User: What surface does this 83-residue minibinder cover on its target, an integrase DNA-binding domain-containing protein from Paraglaciecola?

Target: MPENRLKFTLRRLEKLEPVVKRTKFYDTENKGLVLEMFPTGAKFFRTIKRDGSSNRLITVTIGEFPSVTVEMAIKRHCELISEIINGID

Starting binder: GIISLTEEIIKIFEKRGERKGVEAAKEFKEDVKKYSGEELKRAWLKALHPLIEAILEADPEDDPDDPDWVKILELMVEIQKLL

Co-folded model of the target and the binder:
Amino acid sequence: MPENRLKFTLRRLEKLEPVVKRTKFYDTENKGLVLEMFPTGAKFFRTIKRDGSSNRLITVTIGEFPSVTVEMAIKRHCELISEIINGID
Amino acid sequence: GIISLTEEIIKIFEKRGERKGVEAAKEFKEDVKKYSGEELKRAWLKALHPLIEAILEADPEDDPDDPDWVKILELMVEIQKLL
């Protein structure tokens, strides 16, 4: 049974089964990179990171698959993680 | 119909003070008045992104069980069924 964890690729994300409520899927290759699937069928990439100093969950929406590609999402995710670690946002 | 479902979405975004959601939903409401068939379906596909983005921005701590966001998503699914 997959635990909503998979390596993000175009083919795998296209094959995700429809959901009845908002459901998060987690990239095995990039910690904190998430694809959230909506009951409309929409799929959004998000970066989720716990801020160690405040212990708060920081979430940032990257954009909608497939207009935002997996490669684009990974690049933006890495930039966001760096910004969060360095305290920029 | 589609207009009444969209009006319910607008009311929820207005109640929550979510201006981007109100704007996206009002734009789609105007499109419903202008378009039908494939043009209306295309207008809906354009509206999906900003409507969902408005929900995500309104709840950055991500409470997926918030009854207002659940209701908006249900209304959006109902609109899709009519297209």

Advisor: It covers a face of strands and adjoining loops. Target F38 and F44 form an aromatic patch, with P39 and T40 on one side and charged R22, K24, E36 and R46 on another. The binder's third helix lies across the phenylalanines, its fourth meets target P39 and T40, and the loop between them reaches the charged group. All structures and binding effects described here come from computation, not measurement.

User: Each variant is compared with its parent, the best design up to that point. What does E53->M do to the starting binder?

Advisor: Binder E53, in helix 3, has no lasting contact with the target. The variant is a far poorer predicted binder, with no reliable placement on the target. The contacts do not explain the loss.

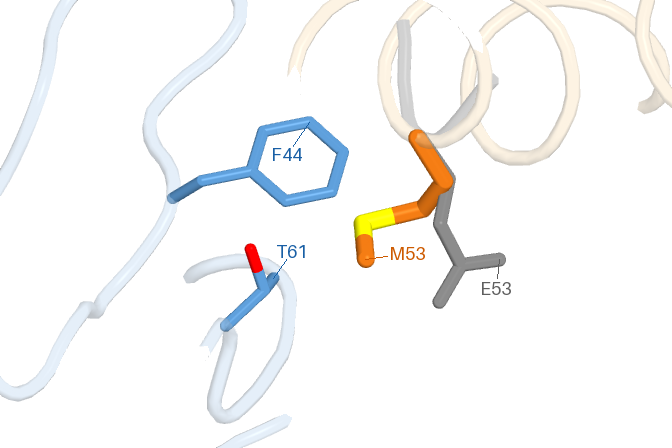
E53->M overlaid on the parent's pose near target F44 and T61, with the old side chain gray, the new one orange and target residues blue. In every panel, a dashed line is a polar contact in that particular model; a bond that most other predictions lack is treated as absent in the text.

User: What about M76->H?

Advisor: M76, in binder helix 4, rests against target T40. Histidine makes a much poorer predicted binder, and no dependable complex emerges. A rigid, polar ring may fit badly where flexible methionine can adapt to the target loop.

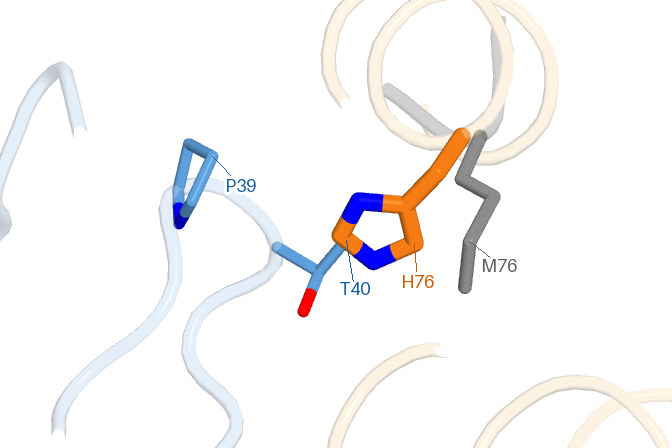
M76->H overlaid on the parent's pose beside target P39 and T40.

User: And E53->I?

Advisor: This replaces the same glutamate, which lacks a steady target partner. The result is a far poorer predicted binder whose position is uncertain. Isoleucine removes a charge and adds branching near the backbone, but whether either matters is unclear.

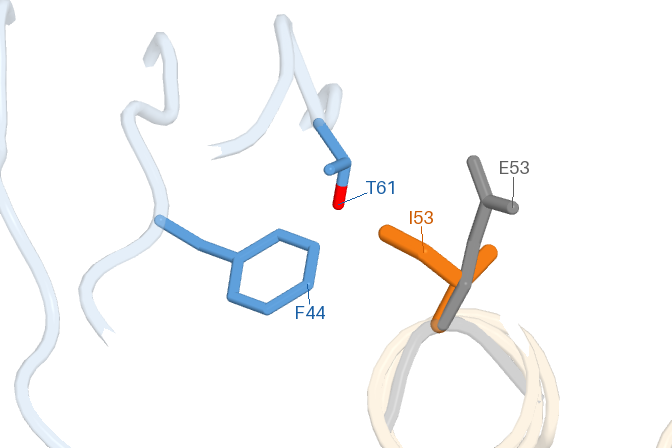
E53->I overlaid on the parent's pose near target F44 and T61.

User: How does L56->V fare?

Advisor: Binder L56, in helix 3, lies against target F38, F44 and R46. With valine, the design is a poorer predicted binder. V56 reaches only F38, and binder P64 loses its contact with target R22. The shorter side chain probably cannot span the patch.

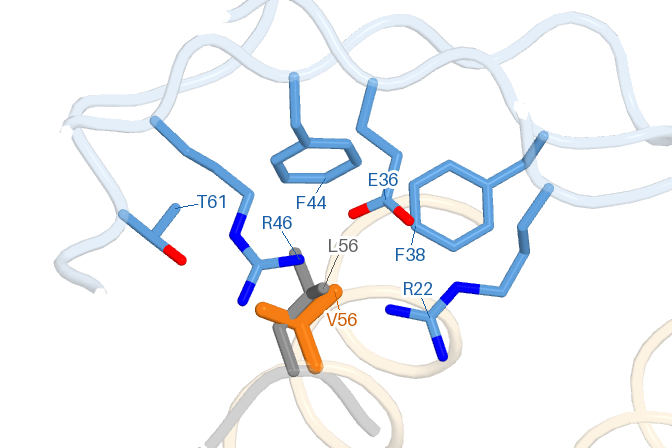
L56->V with target F38, F44, R46 and their neighbours.

User: What happens with L56->S?

Advisor: Serine replaces that same leucine over target F38, F44 and R46. This variant is a far poorer predicted binder and has no convincing bound arrangement. A small polar group likely leaves the aromatic surface uncovered.

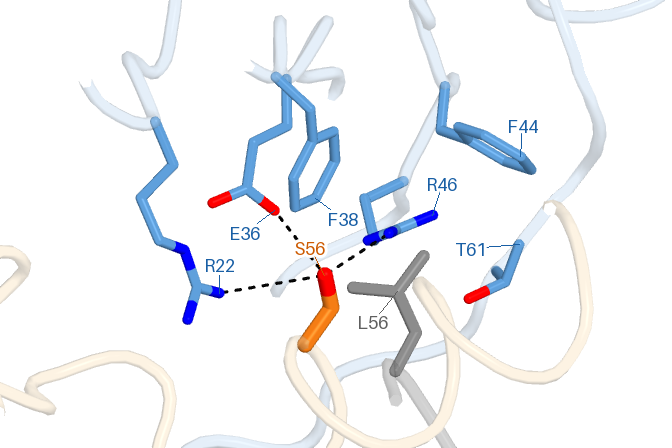
L56->S with target F38, F44, R46 and their neighbours.

User: And D62->W, in the binder's loop?

Advisor: D62 forms salt bridges with target R22, K24 and R46, while sitting near the like charge of target E36. Tryptophan yields a much poorer predicted binder that cannot be placed with confidence. A bulky, neutral ring presumably cannot replace a carboxylate among those positive charges.

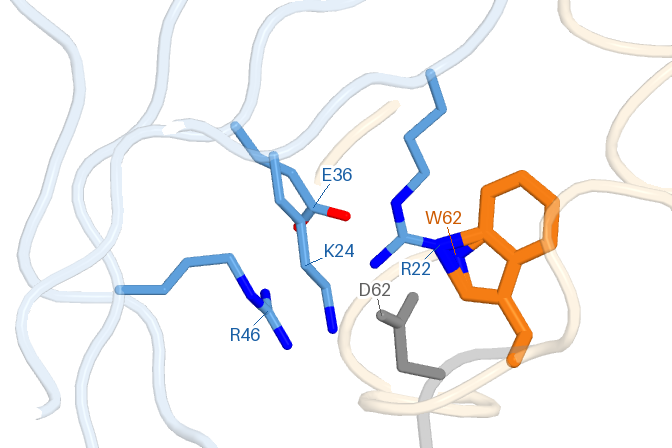
D62->W with target R22, K24, E36 and R46.

User: What does L45->K do?

Advisor: L45, in binder helix 3, makes no persistent target contact. The variant is a better predicted binder and becomes the parent. K45 has no steady partner either, so the contacts leave the gain unexplained. Lysine may simply suit that part of the helix better.

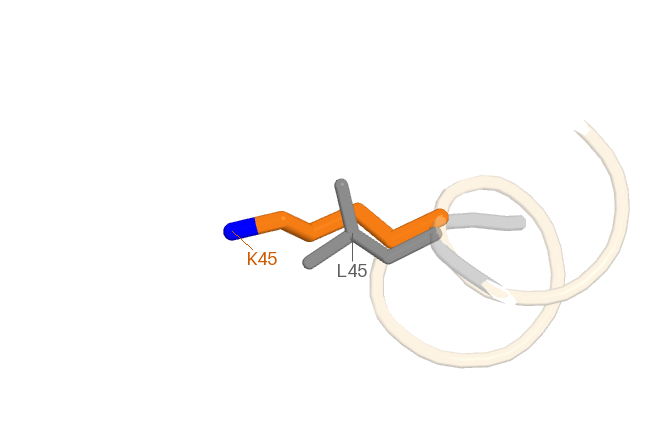
L45->K, with no target residue close enough to draw.

User: What about E53->D together with L56->V?

Advisor: In this parent, binder E53 grazes target F44, and L56 covers target F38, F44 and R46. The pair gives a far poorer predicted binder. D53 has no lasting contact, and V56 keeps only F38. Reduced reach and weaker helix formation could both contribute, though the aspartate's own effect is not isolated.

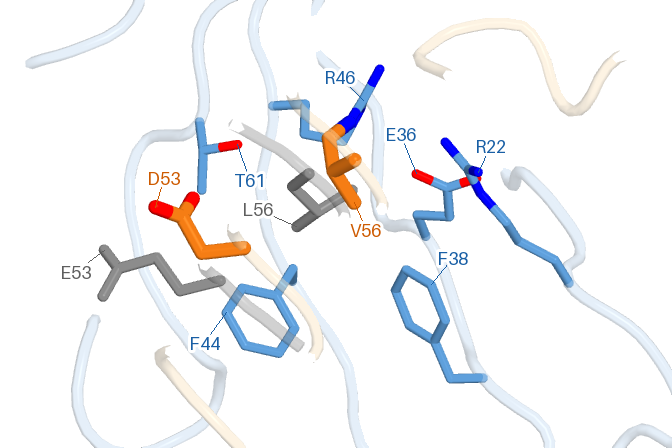
E53->D and L56->V near target F38, F44, R46 and T61.

User: And L48->N?

Advisor: Binder L48, in helix 3, leans on target T40. Asparagine leaves the design a much poorer predicted binder, without a trustworthy bound position. Lost nonpolar packing may matter in this particular parent, though that is only an inference.

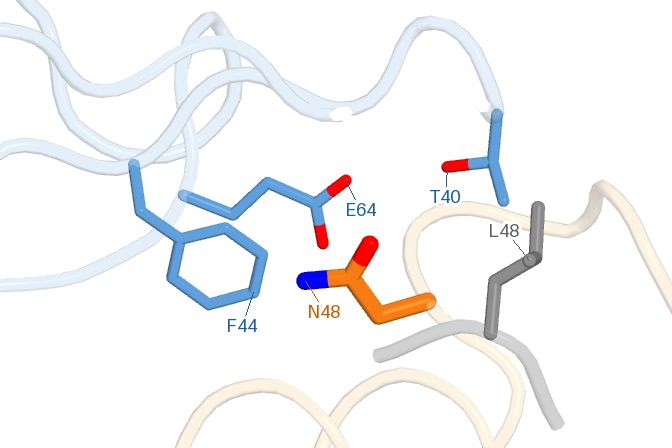
L48->N overlaid on the parent's pose near target T40, F44 and E64.

User: How does P50->A turn out?

Advisor: P50 sits within binder helix 3 and has no regular target partner. Alanine makes a better predicted binder, so the parent now carries K45 and A50. A50 adds no steady contact. The likely benefit is structural: alanine restores a backbone hydrogen-bond donor that proline lacks, which could steady the helix facing the aromatic patch.

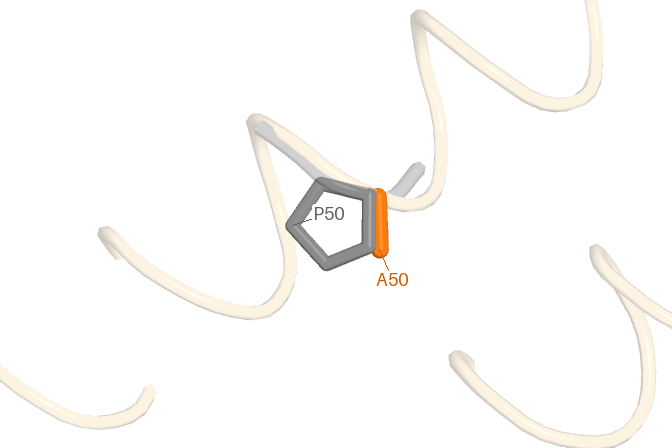
P50->A, with no target residue close enough to draw.

User: What about L56->N with D65->Y?

Advisor: Binder L56 contacts target F38, F44 and R46, while D65, in the binder's loop, just brushes target K21. This combination is a far poorer predicted binder, with no reliable complex. A small polar residue at 56 is a plausible cause, as with serine, but the tyrosine could also contribute.

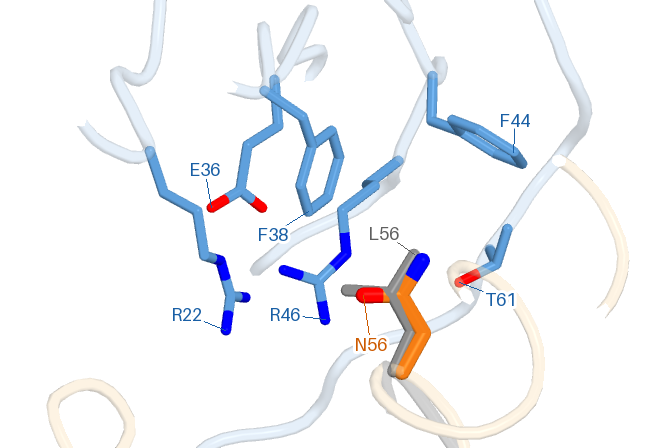
L56->N overlaid on the parent's pose near target F38, F44 and R46.

User: And L56->Y with P64->Y?

Advisor: The leucine lies on target F38, F44 and R46, and binder loop residue P64 rests on target R22. Together the tyrosines make a poorer predicted binder. Y56 hydrogen-bonds to target E36 and contacts E36, F38, F44, R46 and T61. Binder Y64 lies against target R22, K24 and E36, hydrogen-bonding to the latter two. Losing proline's restraint on the loop might outweigh these added contacts, but neither substitution is isolated.

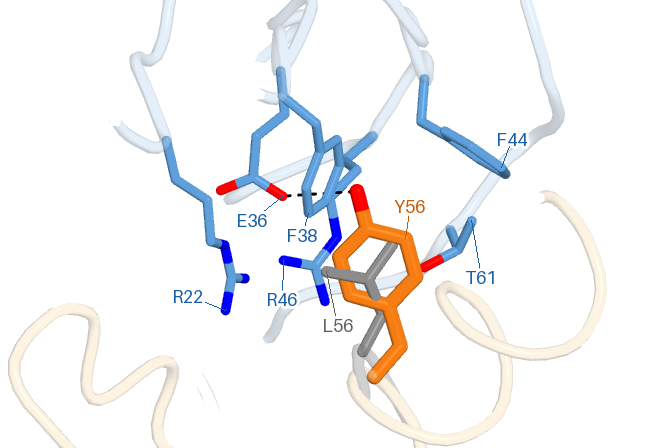
L56->Y with target E36, F38, F44, R46 and T61.

User: What does I55->Y do?

Advisor: I55, in binder helix 3, only skims target R22. The variant is a much poorer predicted binder. Y55 hydrogen-bonds to R22 and presses against it and target F38. Meanwhile, binder D62 loses its salt bridges to target R22 and K24, along with its proximity to E36. The new ring seems to disrupt charge pairing worth more than its own contacts.

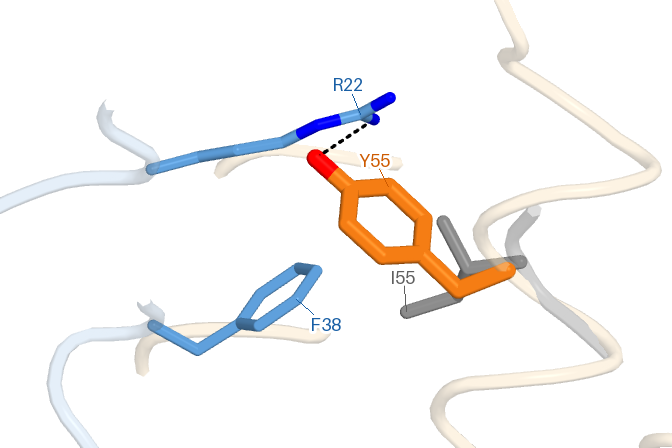
I55->Y with target R22 and F38.

User: What about L48->N with L56->Y?

Advisor: Binder L48 touches target T40, and binder L56 spans target F38, F44 and R46. This pair is a better predicted binder, and both substitutions join K45 and A50 in the parent. N48 keeps contact with T40 and adds a hydrogen bond to it. Y56 covers leucine's partners, extends to target T61 and E36, and hydrogen-bonds to E36.

Both side chains plausibly help by combining packing with polar bonding. Neither can take the credit alone, especially since N48 by itself is strongly unfavorable in an earlier parent lacking A50 and Y56.

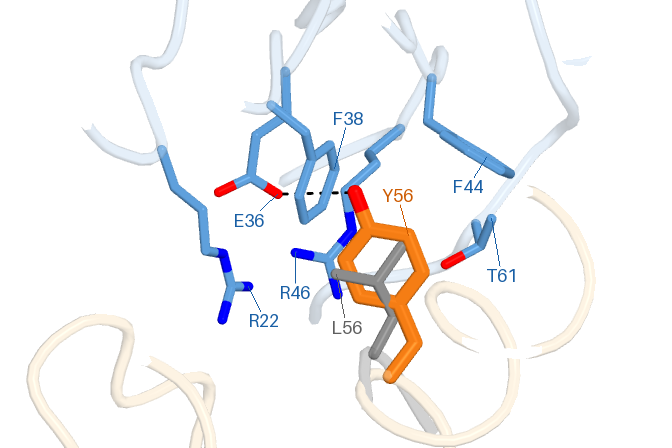
L56->Y with target E36, F38, F44, R46 and T61.

User: How does P64->W fare?

Advisor: Binder P64 sits against target R22. Tryptophan gives a poorer predicted binder. W64 touches target R22 and F38, but binder L73 loses its contact with R22. As with tyrosine here, a large ring may crowd its neighbours or sacrifice a loop shape that proline supports.

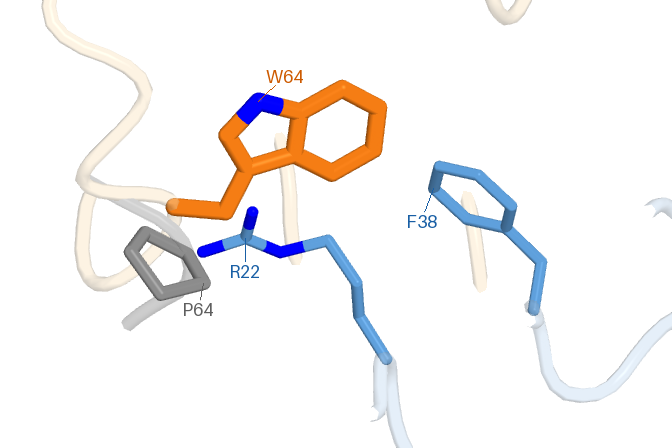
P64->W with target R22 and F38.

User: And D63->I?

Advisor: D63, in the binder's loop, has only glancing contact with target R22. The design becomes a far poorer predicted binder. I63 finds no steady partner, and the interface rearranges. Binder E53 gains a salt bridge to target R46 and a hydrogen bond to T61. Binder Y56 hydrogen-bonds to target T59 instead of E36 and leaves F38 and F44. The aspartate may help keep the loop and adjoining helix aligned.

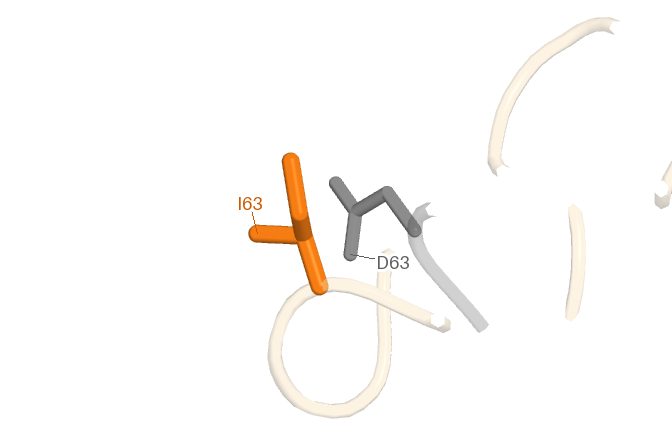
D63->I, with no target residue close enough to draw.

User: What happens with Q80->S?

Advisor: Q80, in binder helix 4, lies against target T40 and hydrogen-bonds to its backbone. The serine variant is a poorer predicted binder. S80 hardly reaches T40, and binder N48 also loses its packing there. Serine is probably too short to supply glutamine's backbone bond.

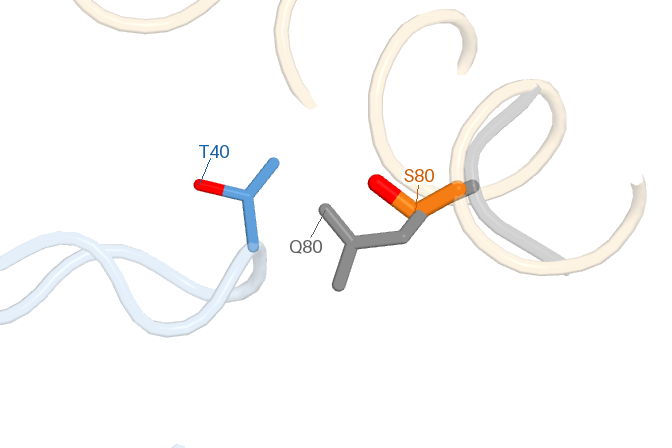
Q80->S with target T40.

User: And E53->Y?

Advisor: In this parent, binder E53 rests on target F44. The variant is about as good a predicted binder as the parent, which is retained. Y53 contacts target F44 and T61 without a clear benefit. Its tolerance here, unlike methionine or isoleucine in the starting design, may reflect either the ring or the changed surroundings.

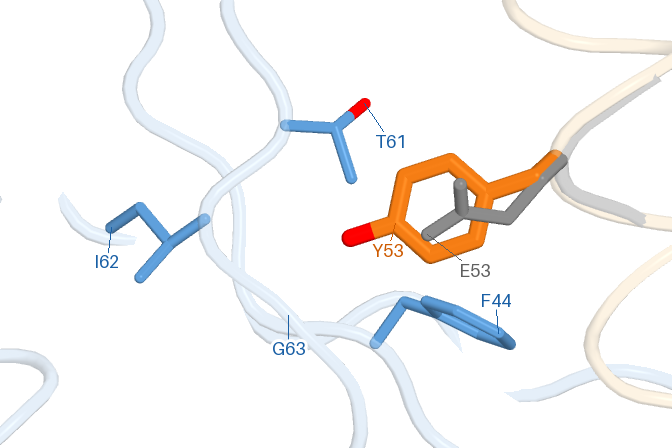
E53->Y with target F44, T61, I62 and G63.

User: Which design is best overall, and what does this target want from a binder?

Advisor: The best carries L45->K, L48->N, P50->A and L56->Y. It is a far better predicted binder than the start, with a confidently modelled interface.

Final binder: GIISLTEEIIKIFEKRGERKGVEAAKEFKEDVKKYSGEELKRAWKKANHALIEAIYEADPEDDPDDPDWVKILELMVEIQKLL

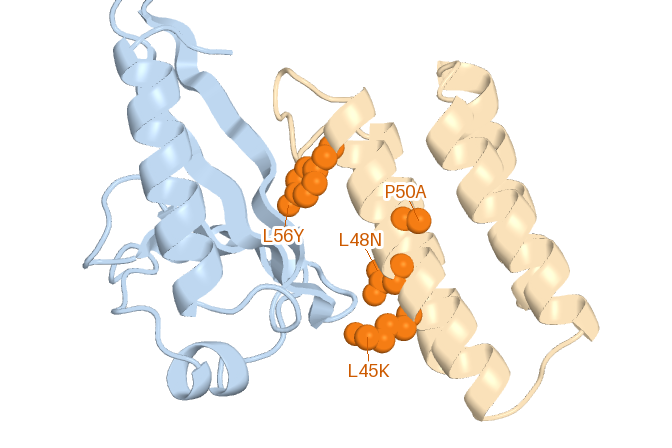
The whole final complex, with the target pale blue, the binder pale orange and side chains that differ from the start as orange spheres.

The predictions favor broad coverage of target F38 and F44, supplied by nonpolar I52 and a large side chain at binder position 56. Leucine serves there, while tyrosine also bonds to target E36 and is favored together with N48. Binder H49, never varied, adds contact with target F44 and a hydrogen bond to target E64.

At the charged edge, they favor a carboxylate at binder position 62 facing target R22, K24 and R46, with binder D63 and P64 retained. Around target P39 and T40, the modelled interface uses the binder's nonpolar L73, M76 and V77, plus hydrogen bonds from the amides of N48 and Q80. Away from direct contact, binder K45 and A50 are preferred.

The predictions argue against short side chains at binder positions 56 and 80, histidine at 76, isoleucine at 63, and bulky aromatics at 55, 62 or 64. Glutamate remains the safest choice at 53. Overall, they favor keeping the aromatic patch covered and the salt bridges intact over adding contacts that disturb either.